A minibinder against a molluscan NTF2-related export protein

The target was an NTF2-related export protein from Mollusca, or possibly one domain of it: MPPTEDLAAKIDQASEAGEQFAKLYYETFDKKRHMLNKLYLDSATMVWNGNGVSGLESIQKYLEGLPVTEHRMESLDCQPISDKVSGGQFSIIVKTYGTVKYQNRKAKTFHQNFMLTSQNNVWKVVSDSFRFQD

The starting binder had 72 residues: SRRRIRRLFRRLLELSSESDSKVIIRLFMMAVPMTKDKKKKEKLYEEYSKQLSSKKEKKLMKELIDAIKEDN

Backbone model:
């Protein structure tokens, strides 16, 4: 029995939730991009390859302006955020690495960081940072 | 049973494969294990069911919810 049984359980929960969320996120992005608004808080922020975007409406407009995409997630890391830091909400950090292919171009390597929180027991992006890895 | 829950979930995903409801259903299934309070669970059931696109999806969601409650 590990000495930090509660912490291990939270790490397992974060890993499972982060993986399920990331799979849903990229499928939605690629195939049902108009539904991305369901995955972000109204007040979310995004930095897309150095370009700052604030608020759900602006984020949705920005992302829908991108060409058709095909994401392939190669690896993922997840970790929980302490309840004391989050004010009692269950929040997690999700880091993804992979490639994205735009319709008319070769695939590019990317990394992306999400801060997710549960709002009314629903996972939502609080902040999002995307960058091409050259 | 967990087998029945998995079967109903798969059927619901197949029914919703071409609709926006698929995103809603997957968010729902992520939220259920995180929600332990009975009152919050009932609110969750109601809120997600309202967002589905069709009566067929809502009917199958009700069956799924019933199966989740019975597995308690």

Every structure and outcome below was computed, and none was measured in an assay. The site combined a largely hydrophobic surface (target F21, L24, M35, L39, V122 and W123) with polar residues such as target Q20, E27, K32, H34, K38 and N121.

The binder engaged it chiefly through helix 2. Along that helix, D20 hydrogen-bonded to target H34, V23 and I24 rested on target M35, and K22 and R26 formed salt bridges with target E27. Further on, L27 met target L24 and L39, while M30 and M34 reached target W123. From binder helix 3, Y48 lay against target V122 and Q51 hydrogen-bonded to target K38. Each candidate was made from, and compared with, the incumbent, meaning the best design so far.

(1) V23M brought a steep decline in predicted affinity from the starting design. The valine, in binder helix 2, had rested against target M35, and the mutant could not be placed reliably on the target. Methionine is also hydrophobic but is longer and more flexible, which suggested that the position suited a compact side chain. The mutation was dropped.

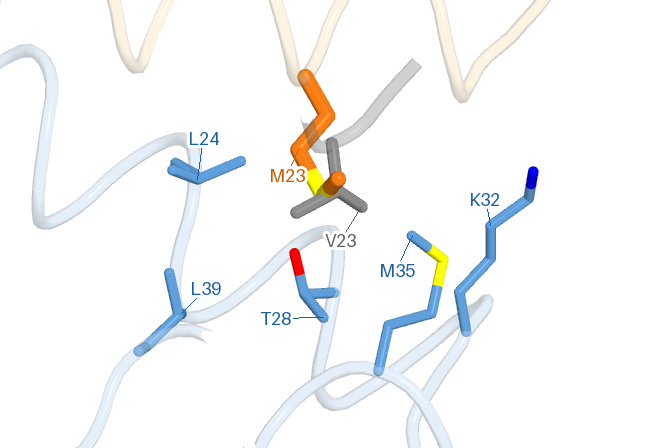
V23M, with the old side chain in gray, the new one in orange, and target L24, T28, K32, M35 and L39 in blue. These views use one predicted model apiece and draw its polar contacts as dashes; only those that persist from model to model count as bonds in the text.

(2) With L27F+M30F+M34D, the binder was predicted to bind far less avidly. These helix 2 residues had together covered target Q20, F21, L24, L39 and W123, and no dependable binding mode emerged without them. Two rigid rings may have crowded that surface, or the aspartate may have been poorly solvated beside the tryptophan. The incumbent stood.

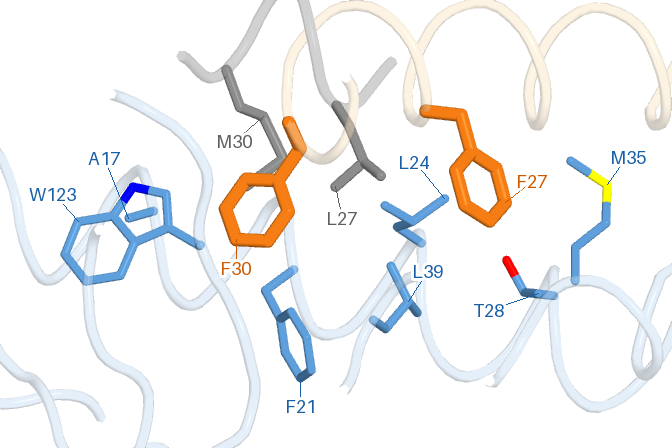
M30F and L27F among target F21, L24, L39 and W123.

(3) When the binder carried R26N, its computed affinity held roughly steady. The arginine in helix 2 had touched target L24 and paired with target E27; the shorter, neutral asparagine kept only the first contact. That salt bridge apparently contributed little, as is common where water competes for the charges. Without a gain, R26N was not adopted.

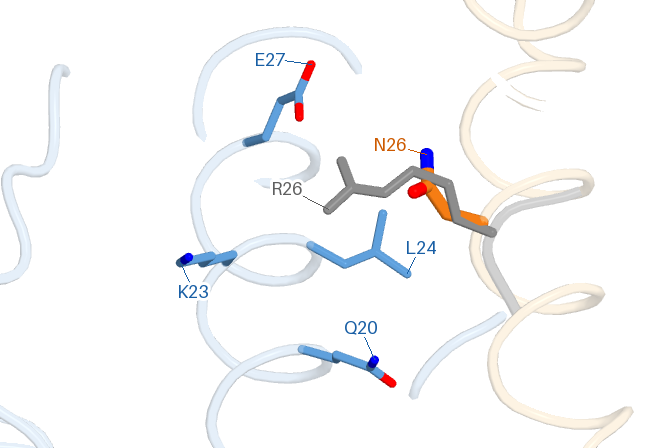
R26N beside target Q20, K23, L24 and E27.

(4) For L27F+M30Q+M34D, the predicted call was greatly reduced binding. The candidate differed from the second only in having glutamine at binder position 30, where methionine had met target Q20, F21 and W123, and its placement was likewise uncertain. A ring at position 30 was therefore not needed for a large loss. The set was discarded.

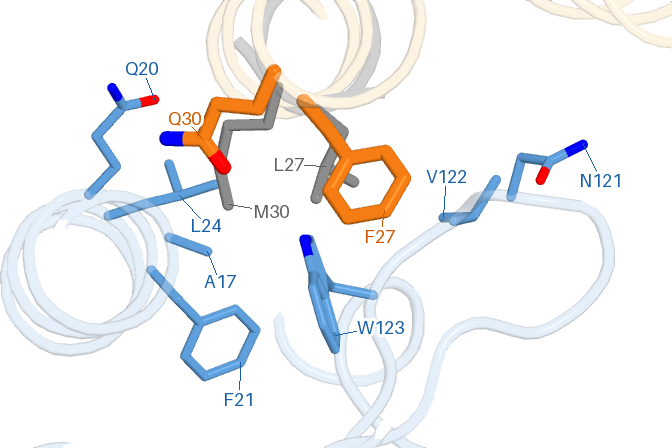
L27F and M30Q, overlaid on the incumbent's pose, near target Q20, F21, L24 and W123.

(5) Taken as a whole, R6K+V23I+P33K+M61F was expected to bind less tightly than the incumbent and was set aside. Of the four binder residues, only V23 had held a steady contact, with target M35. Isoleucine's extra carbon may have fitted poorly there, but the new geometry was unresolved, and the other mutations could have disturbed the binder's own helices.

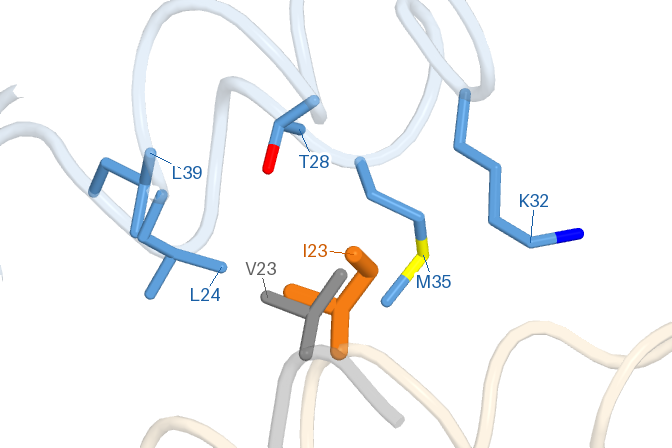
V23I near target L24, T28, K32, M35 and L39.

(6) For V23L+R26Q+M34R, the direction of predicted binding was downward. The original helix 2 side chains had engaged target M35, L24, E27 and W123; contacts for their replacements could not be assigned. Since binder position 26 had already tolerated an amide, the larger leucine or the new charge near target W123 seemed the likelier cause. None was retained.

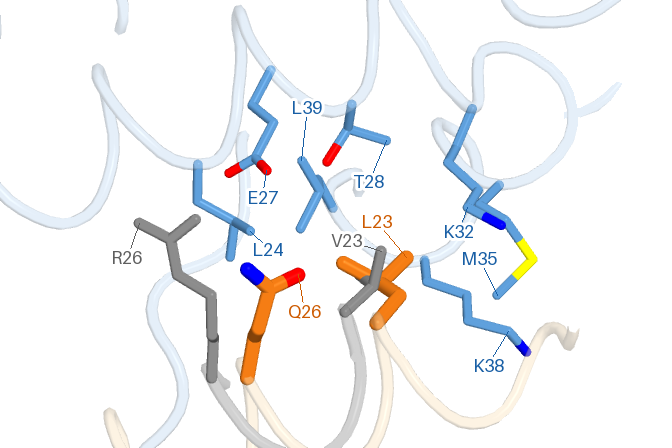
V23L and R26Q with target L24, E27, K32 and M35.

(7) L27F alone produced a large decline in computed affinity and was rejected. The leucine, midway along the binding face of helix 2, had nestled against target L24 and L39, whereas the mutant found no convincing arrangement. A broad, flat ring probably could not match that aliphatic surface. This mutation could have sufficed for the losses in candidates 2 and 4.

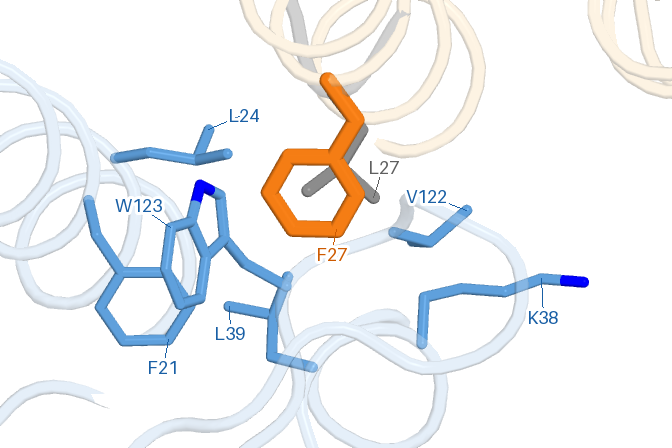
L27F, overlaid on the incumbent's pose, among target F21, L24, K38 and L39.

(8) With S19D+K22S+L27Y+T35V, the binder was modelled as binding less avidly, in no well-defined orientation. The mutations removed binder K22's salt bridge to target E27 and altered loop residues near target K32 and N121. Another ring at binder position 27 was a plausible culprit, although it was not isolated here. The incumbent remained.

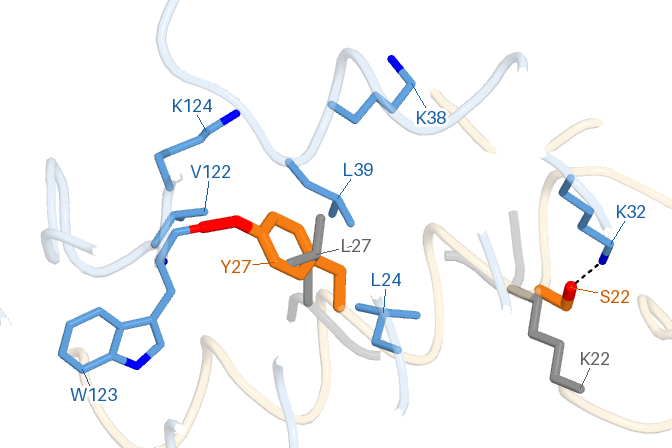
L27Y and K22S with target L24, K32, K38 and L39.

(9) When the binder carried E18Y+S19Y+L27E+K40H, its predicted affinity fell sharply. Binder E18 and S19 had only grazed target K32, as binder K40 had target N121, so L27 was the one substantial contact altered. Burying a carboxylate against target L24 and L39 would probably have been costly, though no trustworthy complex was available to show it. The set was dropped.

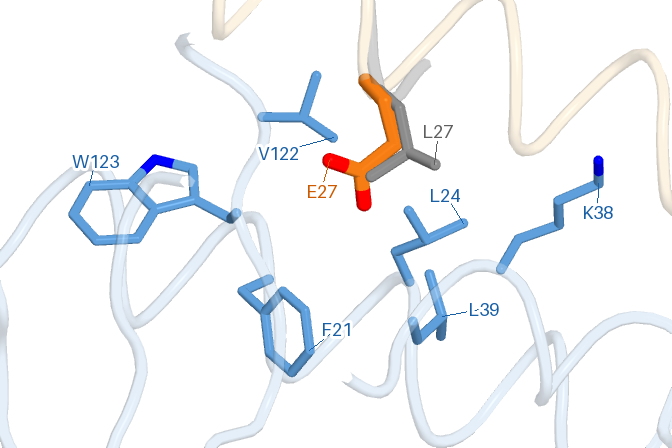
L27E, overlaid on the incumbent's pose, near target F21, L24, K38 and L39.

(10) For K22F+V23I+R26Y+M30F, the predicted call was much weaker binding, and the candidate was discarded. Helix 2 lost both cationic partners of target E27 and gained bulk where it had met target M35, F21 and W123. The new contacts were indeterminate, so crowding and lost charge pairing both remained possible explanations.

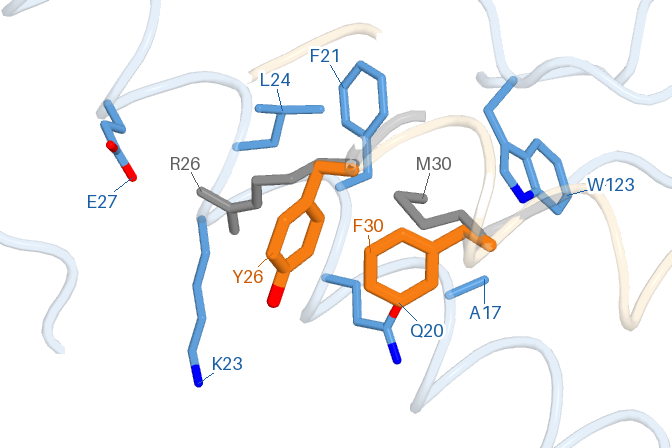
R26Y and M30F, overlaid on the incumbent's pose, with target F21, L24, E27 and W123.

(11) As a set, R26V+L27H+M30E+Y48F was expected to bind far less tightly than the incumbent, which stayed in place. Binder L27 and M30 had covered hydrophobic side chains, including target F21, L24, L39 and W123. Histidine and glutamate would presumably have paid a penalty for shedding water there, but the complex was too uncertain to confirm this.

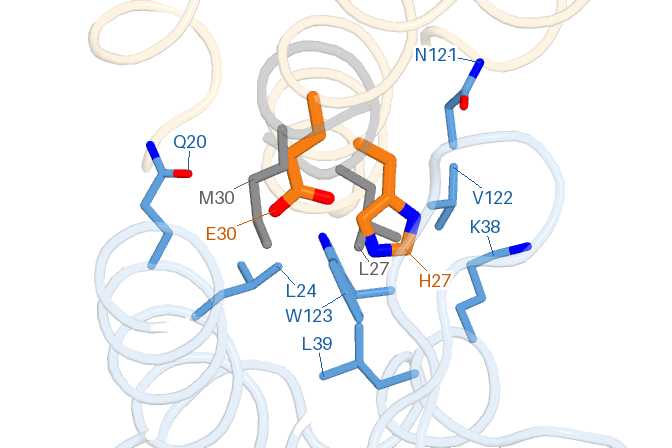
L27H and M30E with target Q20, L24, L39 and W123.

(12) For M30Y, modelled binding moved steeply downward. The flexible methionine of helix 2 had fitted against target Q20, F21 and W123, while the tyrosine variant had no reliable placement. Aromatic neighbours evidently did not guarantee room for another ring, and the hydroxyl may have lacked a partner. The mutation was not kept.

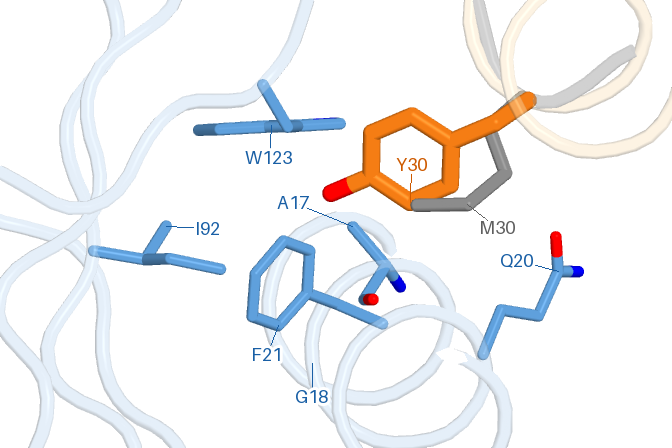
M30Y, overlaid on the incumbent's pose, among target A17, Q20, F21 and W123.

(13) E18Q+S19L+Y48F registered a decline in predicted affinity and was set aside. The two binder loop residues had merely brushed target K32, and Y48 in helix 3 had leaned on target V122. Losing a negative charge near the lysine, or the tyrosine hydroxyl, may have mattered. With the mutant's geometry unsettled, the contacts did not explain the result.

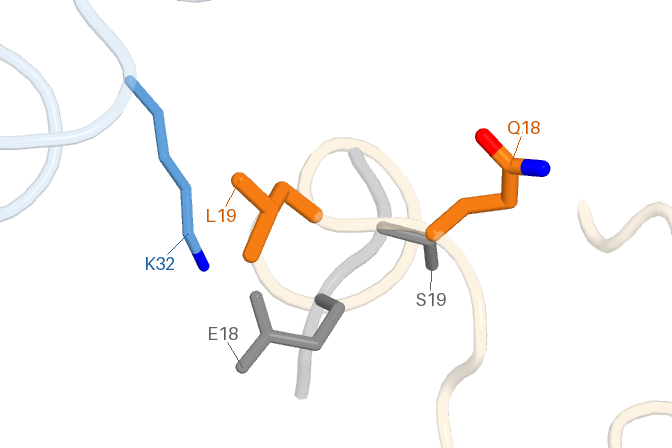
S19L and E18Q beside target K32.

(14) With S19Y+R26A+M34I, the binder was predicted to bind far less avidly, and its position became uncertain. Alanine removed most of the side chain that had met target L24, a contact that asparagine had preserved. Added bulk near target K32 or branching near target W123 could equally have been responsible. The incumbent was unchanged.

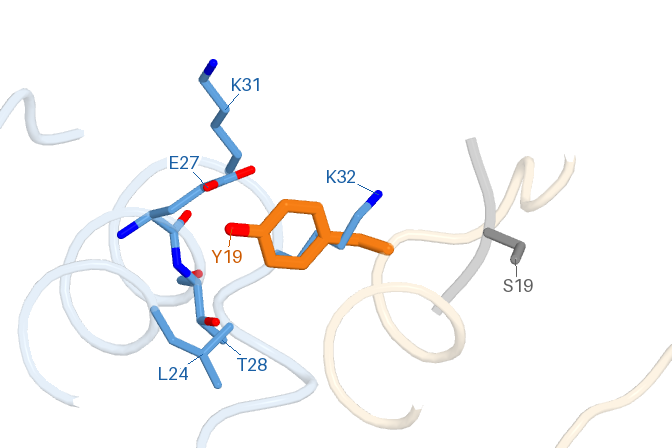
S19Y, overlaid on the incumbent's pose, near target E27, T28, K31 and K32.

(15) When the binder carried E18Q+V23L+T35S, its computed affinity fell, and no clear binding mode remained. Binder V23 had contacted target M35, and binder T35, in a loop, target N121. Every enlargement of V23 had accompanied a loss, consistent with limited room, but E18Q had also appeared in an earlier decline. All three were dropped.

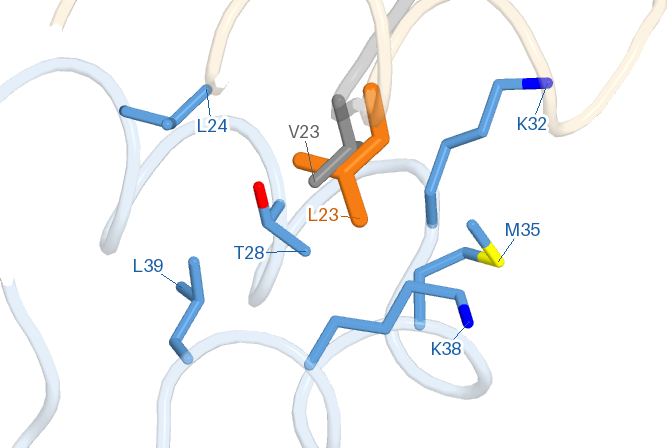
V23L among target T28, K32, M35 and L39.

(16) For K22Q, the predicted call was enhanced binding. The lysine's salt bridge to target E27 gave way to glancing contacts with target E27 and K32, and a backbone hydrogen bond appeared between binder S17 and target K32. A neutral residue early in helix 2 may have eased repulsion from that target lysine and let the adjoining loop settle. K22Q was carried forward in the new incumbent.

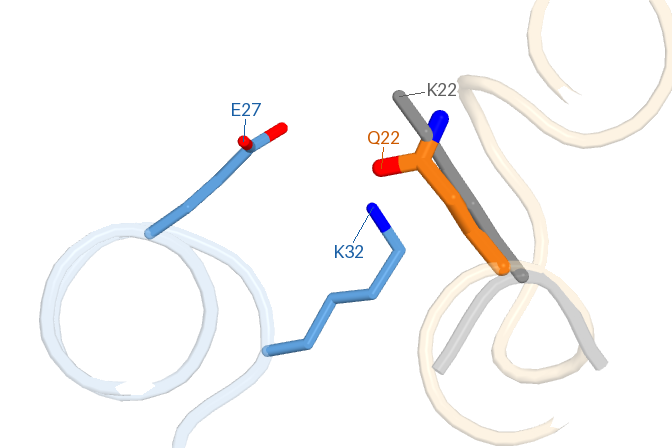
K22Q beside target E27 and K32.

(17) Taken together, R26K+M30I+M34Q+Y48Q was expected to bind more tightly than the K22Q incumbent. Binder K26 preserved the contacts with target L24 and E27. Binder M30 had lain only against target Q20 in that incumbent, whereas I30 met target A17, Q20 and F21. Binder position 34 exchanged target N121 and W123 for target Q13, Q48 scarcely reached target V122, and binder L27 gained target F21 and V122. The compact isoleucine may have seated helix 2 more closely, though no mutation was tested alone. All four were carried forward.

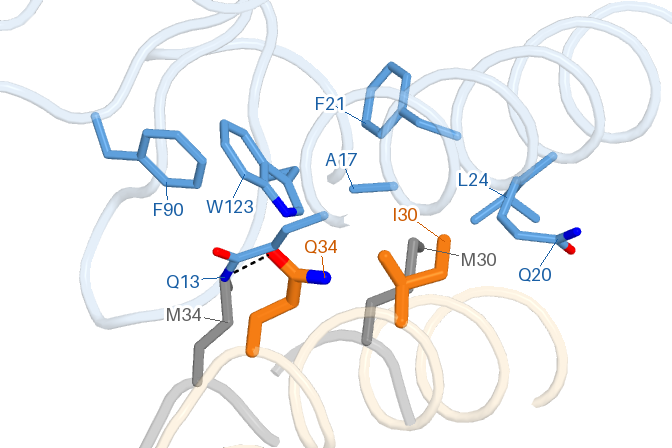
M30I and M34Q with target Q13, A17, Q20, F21 and W123.

(18) For A31G+P33K+Q48Y, the direction of predicted binding was strongly upward, and all three were kept. The restored tyrosine in helix 3 again lay against target V122. In helix 2, G31 only skimmed target N121 and W123, and K33 made faint contact with target E16. Binder Q34 gained target W123, while binder L27 lost target V122. Replacing proline may have regularized the helix, and glycine may have allowed a closer approach. The credit could not be divided, and P33K had also been part of the weaker candidate 5.

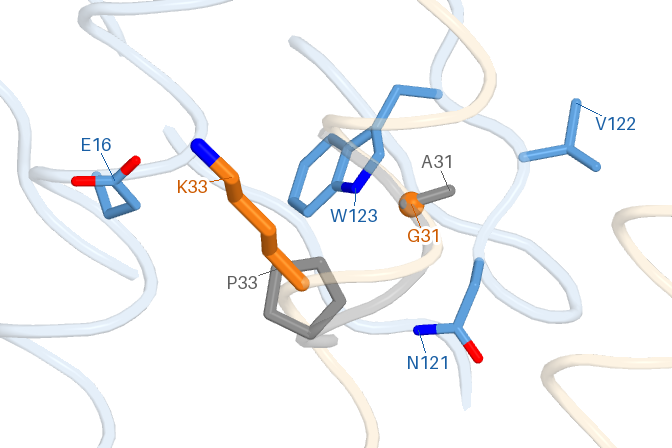
A31G and P33K near target E16, N121, V122 and W123.

Candidate 18 was the best design overall. It differed from the start by K22Q+R26K+M30I+A31G+P33K+M34Q and was predicted to bind far better, through a confidently modelled interface. Its sequence was: SRRRIRRLFRRLLELSSESDSQVIIKLFMIGVKQTKDKKKKEKLYEEYSKQLSSKKEKKLMKELIDAIKEDN

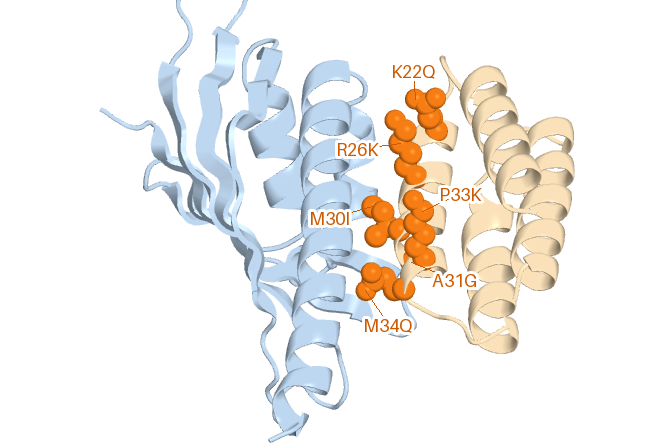
The whole final complex, with the target in pale blue, the binder in pale orange and the side chains that differ from the start as orange spheres.

Against this target, the predictions favored a helix with a closely fitted aliphatic face. That meant valine at binder position 23 and isoleucine at 24 against target M35, leucine at 27 against target F21, L24 and L39, and isoleucine or methionine at 30 against target Q20, F21 and W123. The firmest warnings came from the single mutations V23M, L27F and M30Y, which argued against longer or aromatic side chains on this face. Polar or acidic residues at binder positions 27 and 30 also fared badly, although they were tried only in combinations.

Around that core, the predictions favored neutral glutamine over lysine at binder position 22 and showed little need for a salt bridge from position 26. The best design also had glutamine at 34, hydrogen-bonded to the backbone of target Q13, tyrosine at 48 against target V122, glycine at 31 and lysine at 33, all supported only as parts of sets. Binder D20 and Q51 kept their hydrogen bonds to target H34 and K38. Like binder I24, they were never varied, so the case for keeping them rested on their modelled contacts alone.